Interviewer: What surface does the binder cover?

Designer: The target is a TrmB family transcriptional regulator from Salinigranum. An antibody Fv covers a helix end, the following loop and nearby strands, where acidic side chains flank a hydrophobic patch. All structures and outcomes here are computed predictions, not laboratory measurements.

Interviewer: The target sequence is: MTQLAAPTTQSTTVDPLPSAIDSASAKLVYLYLDTVGPTTITELSAALDMRMLGLYSVLDTLASDGLVDSEGETYFLA

The starting heavy chain (HC) and light chain (LC), each numbered sequentially, are: VH: QVQLKQSGPGLVQPGGSLSITCTVSGFSLTSYDVHWVRQSPGKGLEWLGVIQSDGSTDYNTPFTSRLSINKDNSKSQVFFKMNSLQSNDTAIYYCARSKSGDRRAFEYWGQGTLVTVSA VL: DIQMTQSPVILSVSPGERVSFSCRASQSVKYVLHWYQQRTNGSPRLLIKYAIILHSGIPSRFSGSGSGTDFTLSINSVESEDIADYYCQQSYSSIKTFGAGTKLELK

Predicted complex (target, then binder):
């Protein structure tokens, strides 16, 4: 599993992750959407090297917490 | 089908009050937010405030002392009231629906209500 | 408040041309930027939400791009029904703000 949550050594303007997010996969998906913006499920899978089934599970969790929404196959922070 | 229908145009004396009713159909006021936006020659489109699905309100800073938004969920009506109108309050006033929550777009709009404040 | 600056004030085009509308925010709104169309005597109509997402029922000739402070609405082949005013609006802040608009007209 690739970990991208670690901050860089240079100045960044990334909002703190919500405390409700408690898995590394969920944090990675959340950070990606926060940084990149609206992203399709296939783009997320390719960019994060995550299998679709696992990605859907993560997105469902984030959506149930009110952190993510979707339009068609495109996901974005709520 | 989703509709927002607003009460008709108003003529208001300086210092007077404005009341607009937005009657909605095709959705429940307990599930969506209703925003108020006005459009004037001087300031263009200007967000005034929102009444959220749970009934809480938030108002744009210049209007907090003279704006009140209320609703009756069972009648599918949202009530906009603004006091102390002056000539620069002449505008078209809109109600608009968004999904519940912050950061939402305004997906459906009423037809607008022309309000003229005579000098 | 976050100020939204649209340019140019007026775009004059012939049918079939590609056009782009610029919207700039005074501070980052990330991707929480929406575009509306308003025809003469009409109410605003949502076109694009969250910078890039085409709203249901909007023709595919409309598209949006950008993030942060710089945003673009594009029409890849203008049709006569597209003659209208176009507004950007940020919802990133609790206080929502609109640009002053760009008018699209025929040459």
């Amino acid at each position: 599993m690739t970990q991208l949550a670690a901050p860089t050594t240079q100045s960044t303007t990334v909002d703190p992750l919500p405390s409700a997010i408690d898995s590394a996969s969920a944090k990675l998906v959340y950070l990606y959407l926060d940084t990149v913006g609206p992203t399709t499920i296939t783009e997320l899978s390719a960019a994060l090297d995550m299998r679709m089934l696992g990605l859907y599970s993560v997105l469902d969790t984030l959506a149930s917490d009110g952190l993510v929404d979707s339009e068609g196959e495109t996901y974005f922070l709520a | 089908q989703v509709q927002l229908k607003q009460s008709g145009p108003g003529l208001v004396q300086p210092g007077g009050s404005l009341s607009i009713t937005c009657t909605v159909s095709g959705f429940s006021l307990t599930s969506y937010d209703v925003h108020w936006v006005r459009q004037s020659p001087g300031k263009g489109l200007e967000w005034l405030g929102v009444i959220q699905s749970d009934g809480s309100t938030d108002y744009n800073t210049p209007f907090t002392s003279r704006l009140s938004i209320n609703k009756d969920n069972s009648k599918s009506q949202v009530f906009f009231k603004m006091n102390s109108l002056q000539s620069n309050d002449t505008a078209i006033y809109y109600c608009a629906r968004s999904k519940s929550g912050d950061r939402r777009a305004f997906e459906y709009w009423g037809q607008g209500t022309l309000v003229t404040v005579s000098a | 408040d976050i100020q939204m600056t649209q340019s140019p004030v007026i775009l004059s085009v012939s049918p079939g041309e590609r056009v782009s509308f610029s919207c700039r925010a005074s501070q980052s709104v990330k991707y929480v930027l929406h575009w509306y169309q308003q025809r003469t005597n009409g109410s605003p109509r949502l076109l694009i939400k969250y910078a890039i997402i085409l709203h249901s029922g909007i023709p595919s000739r409309f598209s949006g791009s950008g993030s942060g402070t710089d945003f673009t609405l594009s029409i890849n082949s203008v049709e006569s029904e597209d003659i209208a005013d176009y507004y950007c609006q940020q919802s990133y802040s609790s206080i929502k703000t609109f640009g002053a608009g760009t008018k699209l007209e025929l040459k």

Is HC R103K with LC Y50V/I53L predicted to be neutral for binding?

Designer: No, detrimental, with no reliable pose. Originally HC Arg103 grazes target Ala78, LC Tyr50 rests on target Phe76, and LC Ile53 on target Pro38, Glu71 and Phe76. Reshaping that hydrophobic cover may be the cost.

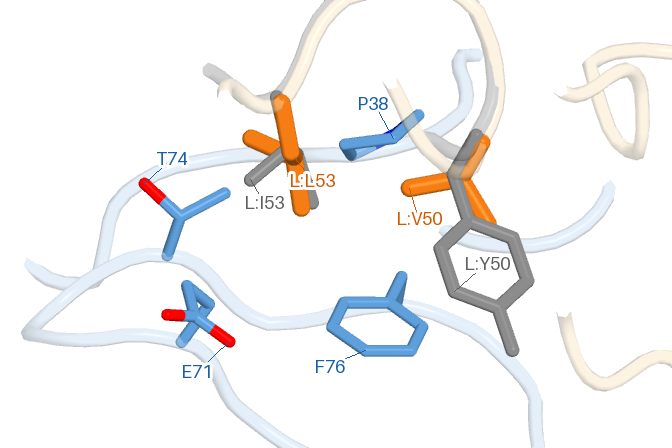
LC I53L/Y50V near target Pro38, Glu71 and Phe76, with old side chains gray, new ones orange and target residues blue. These views use one predicted model apiece and draw its polar contacts as dashes; the text counts only contacts that most of the models share.

Interviewer: What does LC Y31I/I53V/Y92H do to predicted affinity?

Designer: It reduces it, leaving the placement uncertain. LC Tyr31 hydrogen-bonds to the target's Leu33 backbone and lies against its Asp34, Gly37, Pro38 and Leu77. Isoleucine cannot make that bond, and valine shortens LC Ile53. LC Tyr92 only brushes target Asp15.

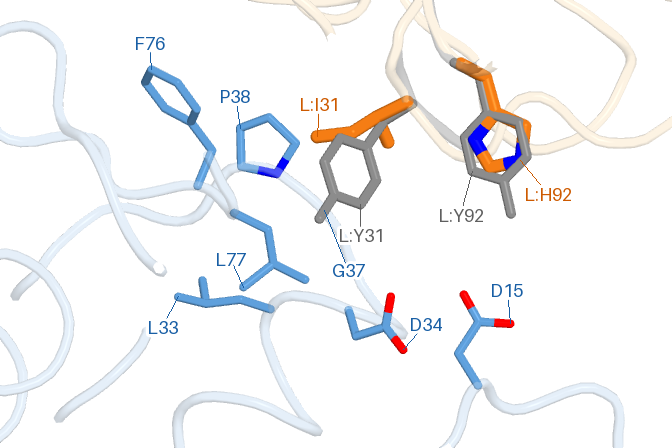
LC Y31I/Y92H, overlaid on the earlier pose, near target Asp15, Leu33 and Pro38.

Interviewer: Is HC R103K with LC Y50D a predicted gain, loss or neutral?

Designer: A loss, without a dependable pose. Aspartate replaces the ring against target Phe76 and brings negative charge to an acidic surface. That looks unsuitable, though the HC substitution could contribute.

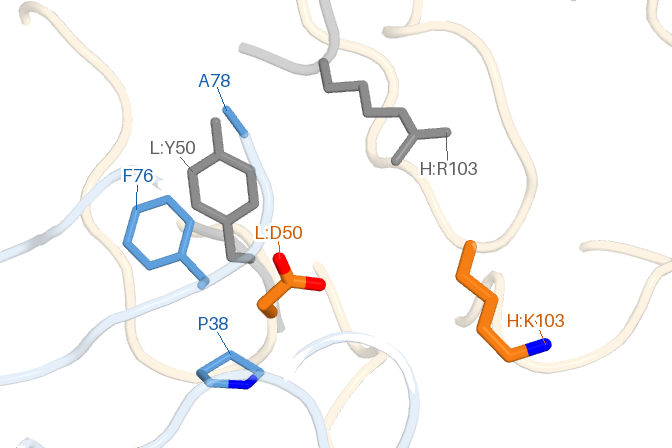
LC Y50D and HC R103K with target Pro38, Phe76 and Ala78.

Interviewer: What's the verdict on HC K99R with LC Y31H/I53P?

Designer: Unfavorable, with weaker predicted binding and no settled pose. HC Lys99 only skims target Asp69, while both LC positions make substantial contacts. Proline may distort the loop carrying LC Ile53.

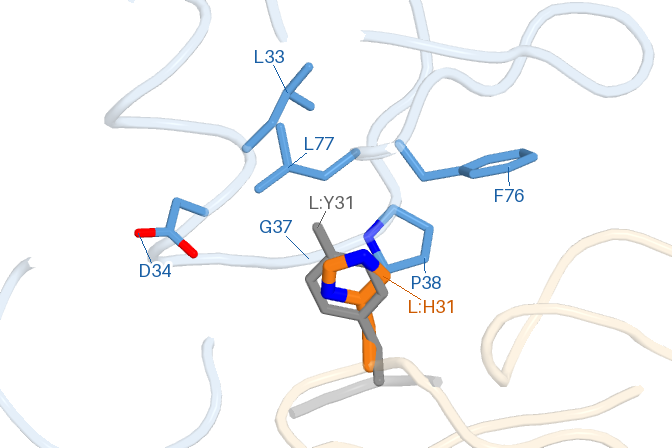
LC Y31H beside target Leu33, Asp34, Gly37 and Pro38.

Interviewer: Is HC D102P with LC Y31H predicted to be the better binder?

Designer: Yes, and it becomes the working design. LC His31 hydrogen-bonds to the target's Val36 backbone instead of Leu33, and nestles against its Val36, Gly37 and Pro38. The smaller ring may suit this turn. HC position 102 makes no lasting contact either way, though proline removes a negative charge and may stiffen the loop.

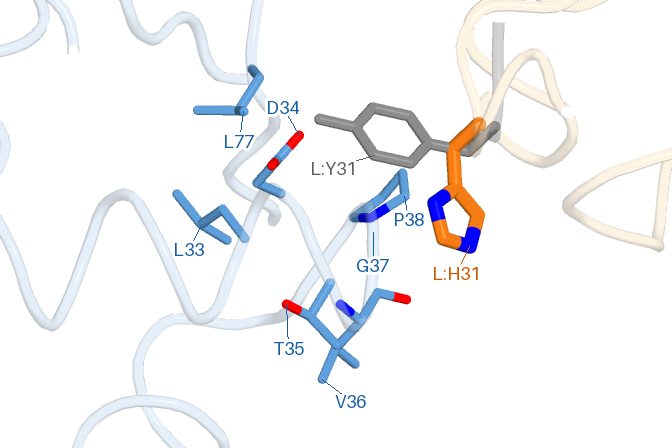
LC Y31H beside target Val36, Gly37 and Pro38.

Interviewer: Verdict on HC S100A/R104Q?

Designer: Predicted detrimental, with an unresolved pose. HC Ser100 has no steady contact, but HC Arg104 forms a salt bridge with target Asp69 and leans on Ala78. Neutral glutamine gives up that charge pairing.

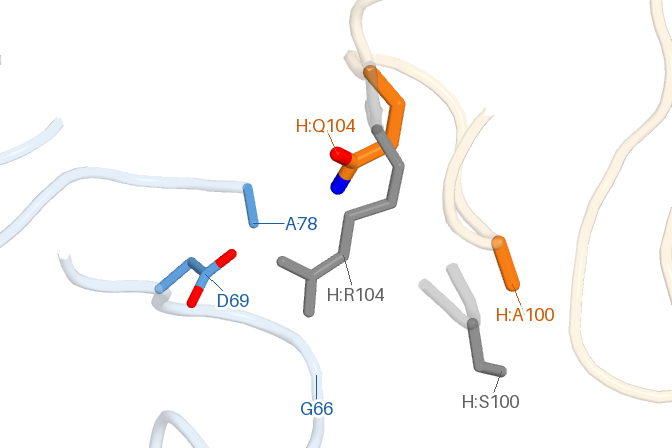
HC R104Q/S100A near target Asp69 and Ala78.

Interviewer: Is HC S100A/R104Q with LC S91G neutral in the predictions?

Designer: No, detrimental. HC Gln104 only grazes target Asp69 and Ala78, and LC Lys30 loses its salt bridge to target Asp15 and its packing on Asp34. The other substituted positions make no steady contact.

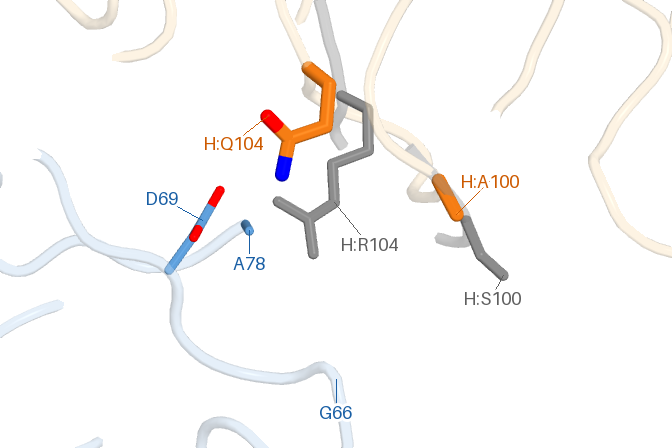
HC R104Q/S100A with target Gly66, Asp69 and Ala78.

Interviewer: What does HC R104K with LC H31Y/Y50F do to modelled affinity?

Designer: It reduces it sharply, and no trustworthy pose emerges. The substitutions look conservative, but they alter the partners of target Asp69, Val36 and Phe76 together, so none can be blamed alone.

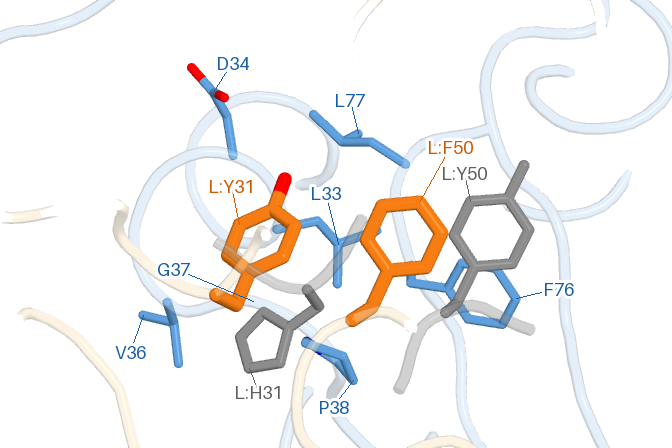
LC H31Y/Y50F near target Val36, Pro38 and Phe76.

Interviewer: Predicted gain, loss or neutral for HC K99N with LC Y50T?

Designer: A large loss, with the docking uncertain. In the working design HC Lys99 forms a salt bridge with target Asp69. Asparagine removes that charge, while threonine removes the aromatic ring against target Phe76.

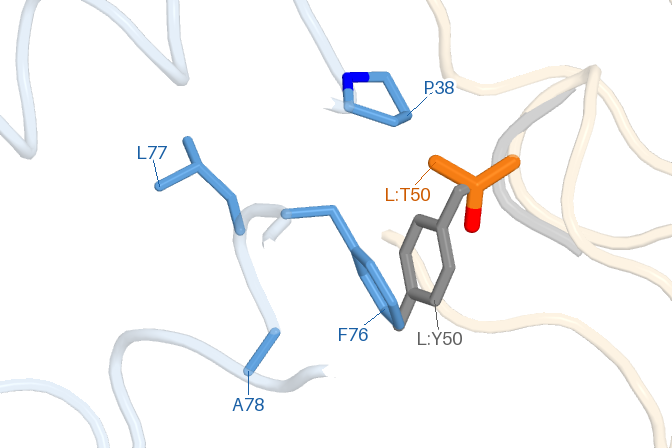
LC Y50T beside target Pro38, Phe76 and Leu77.

Interviewer: What's the verdict on HC G101S with LC H31Y?

Designer: Unfavorable, with weaker computed binding. The tyrosine trades the hydrogen bond to the target's Val36 backbone for one to its Leu77 backbone. HC Ser101 newly brushes target Ala78, and HC Arg104 adds packing on Asp69. This hints that histidine fits better, though losing glycine's flexibility could also matter.

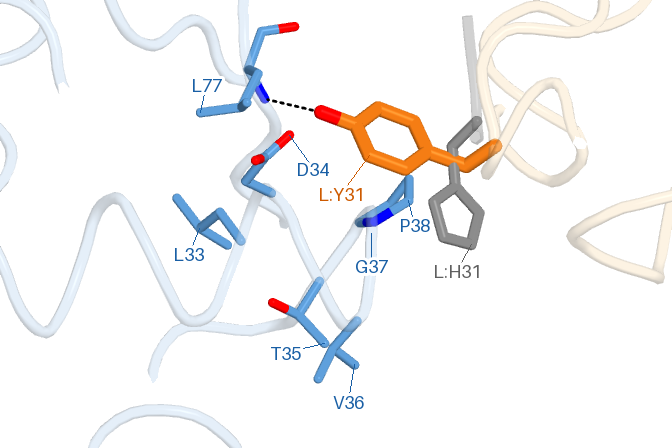
LC H31Y among target Asp34, Val36, Pro38 and Leu77.

Interviewer: Is HC R104Q/E107D with LC S91G predicted to bind better?

Designer: No, comparably, so the working design stays. HC Gln104 replaces the salt bridge to target Asp69 with a hydrogen bond, and HC Arg103 settles onto target Ala78, perhaps compensating. The other two positions lack steady contacts.

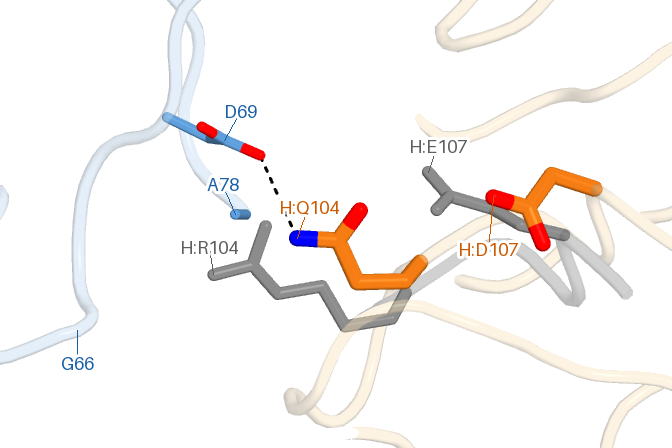
HC R104Q/E107D with target Asp69 and Ala78.

Interviewer: Verdict on LC K30H/I53H?

Designer: Predicted strongly detrimental, with no credible pose. LC Lys30 pairs with target Asp15 and Asp34, while LC Ile53 covers target Pro38, Glu71, Thr74 and Phe76. Histidine, mostly uncharged yet polar, probably replaces neither well.

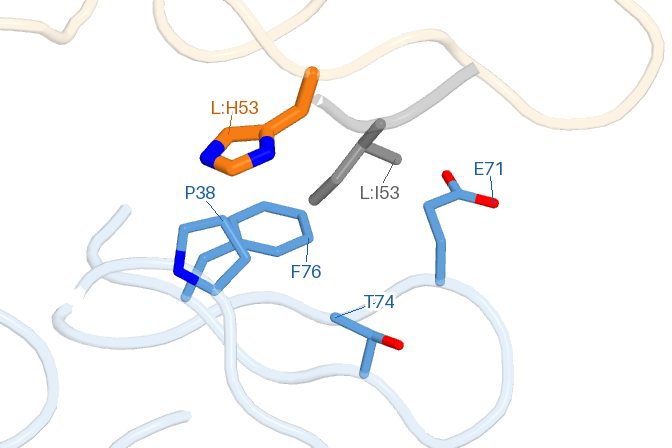
LC I53H against target Pro38, Glu71, Thr74 and Phe76.

Interviewer: Is HC D33N/D58L with LC A51V neutral for predicted binding?

Designer: No, beneficial, and all three carry forward. None touches the target steadily before or after, so contacts don't explain it. Shedding two negative charges may ease approach to an acidic target.

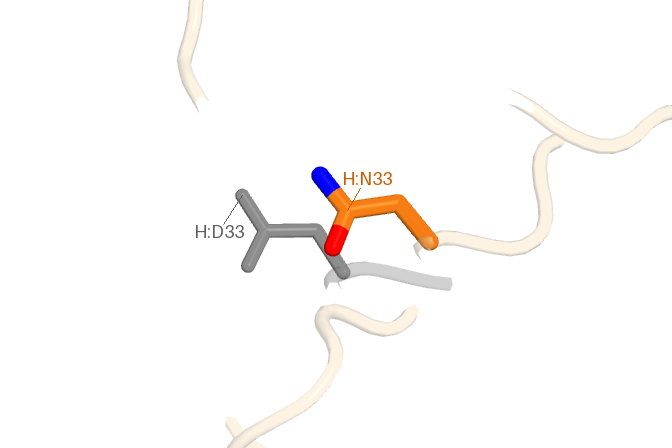
HC D33N, with no target residue close enough to draw.

Interviewer: On this background, what does HC S100A/R104Q do to predicted affinity?

Designer: It reduces it. HC Gln104 hydrogen-bonds to target Asp69, but the salt bridge and Ala78 packing disappear. HC position 100 stays out of contact.

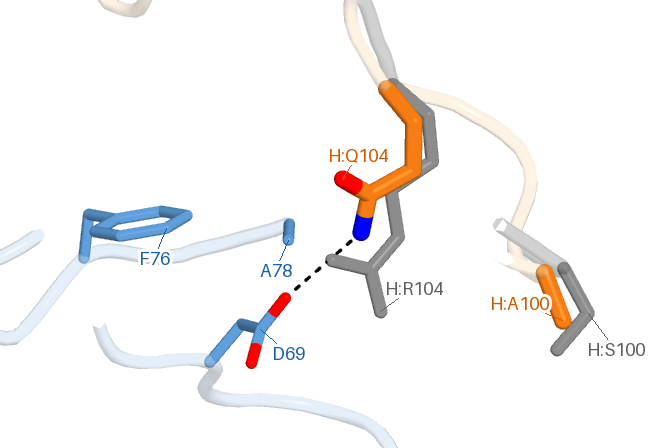
HC R104Q/S100A near target Asp69, Phe76 and Ala78.

Interviewer: Predicted gain, loss or neutral for HC Q52K/S53A/R104Q?

Designer: A gain, making this the working design. HC Gln104 hydrogen-bonds to target Asp69 and keeps the Ala78 packing. HC Lys99 gains a salt bridge to target Glu71, HC Arg103 reaches target Leu77, and LC Tyr50 meets target Pro38. HC positions 52 and 53 make no steady contact, though the lysine restores the lost charge. Glutamine's effect seems to depend on its companions, since every variant pairing it with HC S100A fares worse.

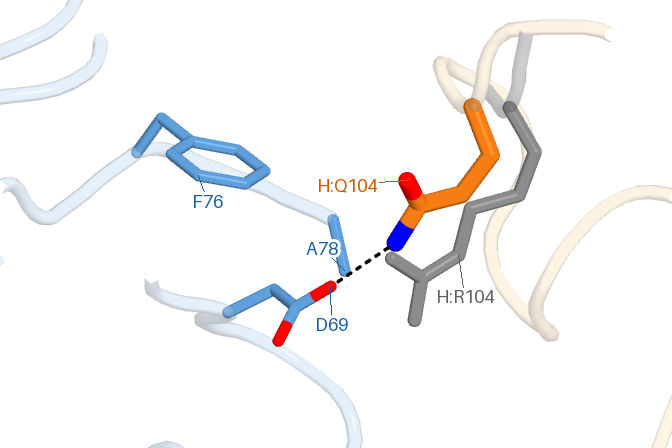
HC R104Q beside target Asp69, Phe76 and Ala78.

Interviewer: What's the verdict on HC E107D with LC L33V?

Designer: Favorable: predicted binding improves, and both are kept. HC Glu107 sits near target Glu71, and the shorter aspartate plausibly eases that repulsion. HC Arg103 gains a hydrogen bond to the target's Ala78 backbone, while HC Lys99 loses its Glu71 bridge. LC position 33 has no steady contact, and neither substitution is tested alone.

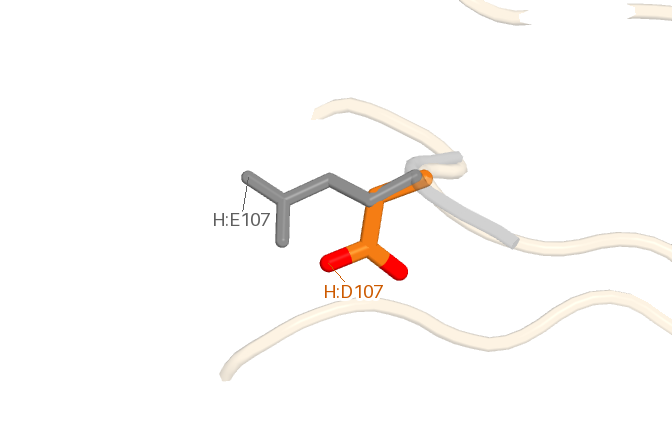
HC E107D, with no target residue near enough to show.

Interviewer: Which design is best overall?

Designer: That one, with HC D33N/Q52K/S53A/D58L/D102P/R104Q/E107D and LC Y31H/L33V/A51V. It is predicted to bind far better than the start, with a confidently modelled interface.

Its sequence is: VH: QVQLKQSGPGLVQPGGSLSITCTVSGFSLTSYNVHWVRQSPGKGLEWLGVIKADGSTLYNTPFTSRLSINKDNSKSQVFFKMNSLQSNDTAIYYCARSKSGPRQAFDYWGQGTLVTVSA VL: DIQMTQSPVILSVSPGERVSFSCRASQSVKHVVHWYQQRTNGSPRLLIKYVIILHSGIPSRFSGSGSGTDFTLSINSVESEDIADYYCQQSYSSIKTFGAGTKLELK

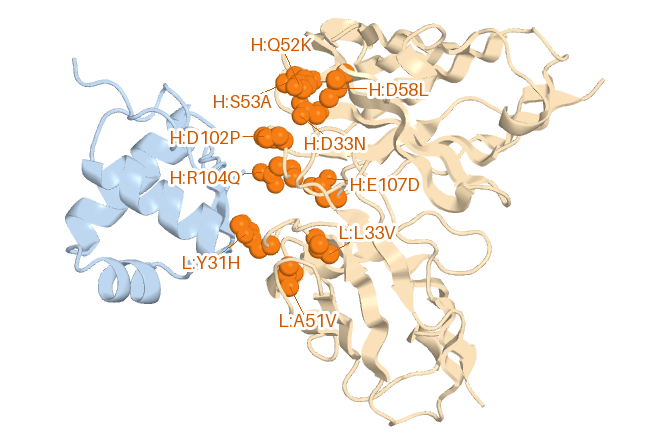
The final complex, target pale blue and binder pale orange, with side chains that differ from the start as orange spheres.

Interviewer: What does this target want from a binder?

Designer: The predictions favor aromatic and hydrophobic cover over target Pro38 and Phe76, from LC Tyr50, Ile52 and Ile53, with a compact LC His31 at target Gly37 and Pro38. Around that, they favor positive partners for the acids: LC Lys30 for target Asp34, LC Lys49 for target Glu71, and HC Lys99 for target Asp69. HC Arg103 holds the target's Leu77 and Ala78, while HC position 104 needs a hydrogen-bond donor for target Asp69, either arginine or, in suitable company, glutamine.

They argue against replacing LC Tyr50 or Ile53, removing those lysines, or leaving surplus negative charge near the target. Because every variant combines substitutions, these preferences remain inferences.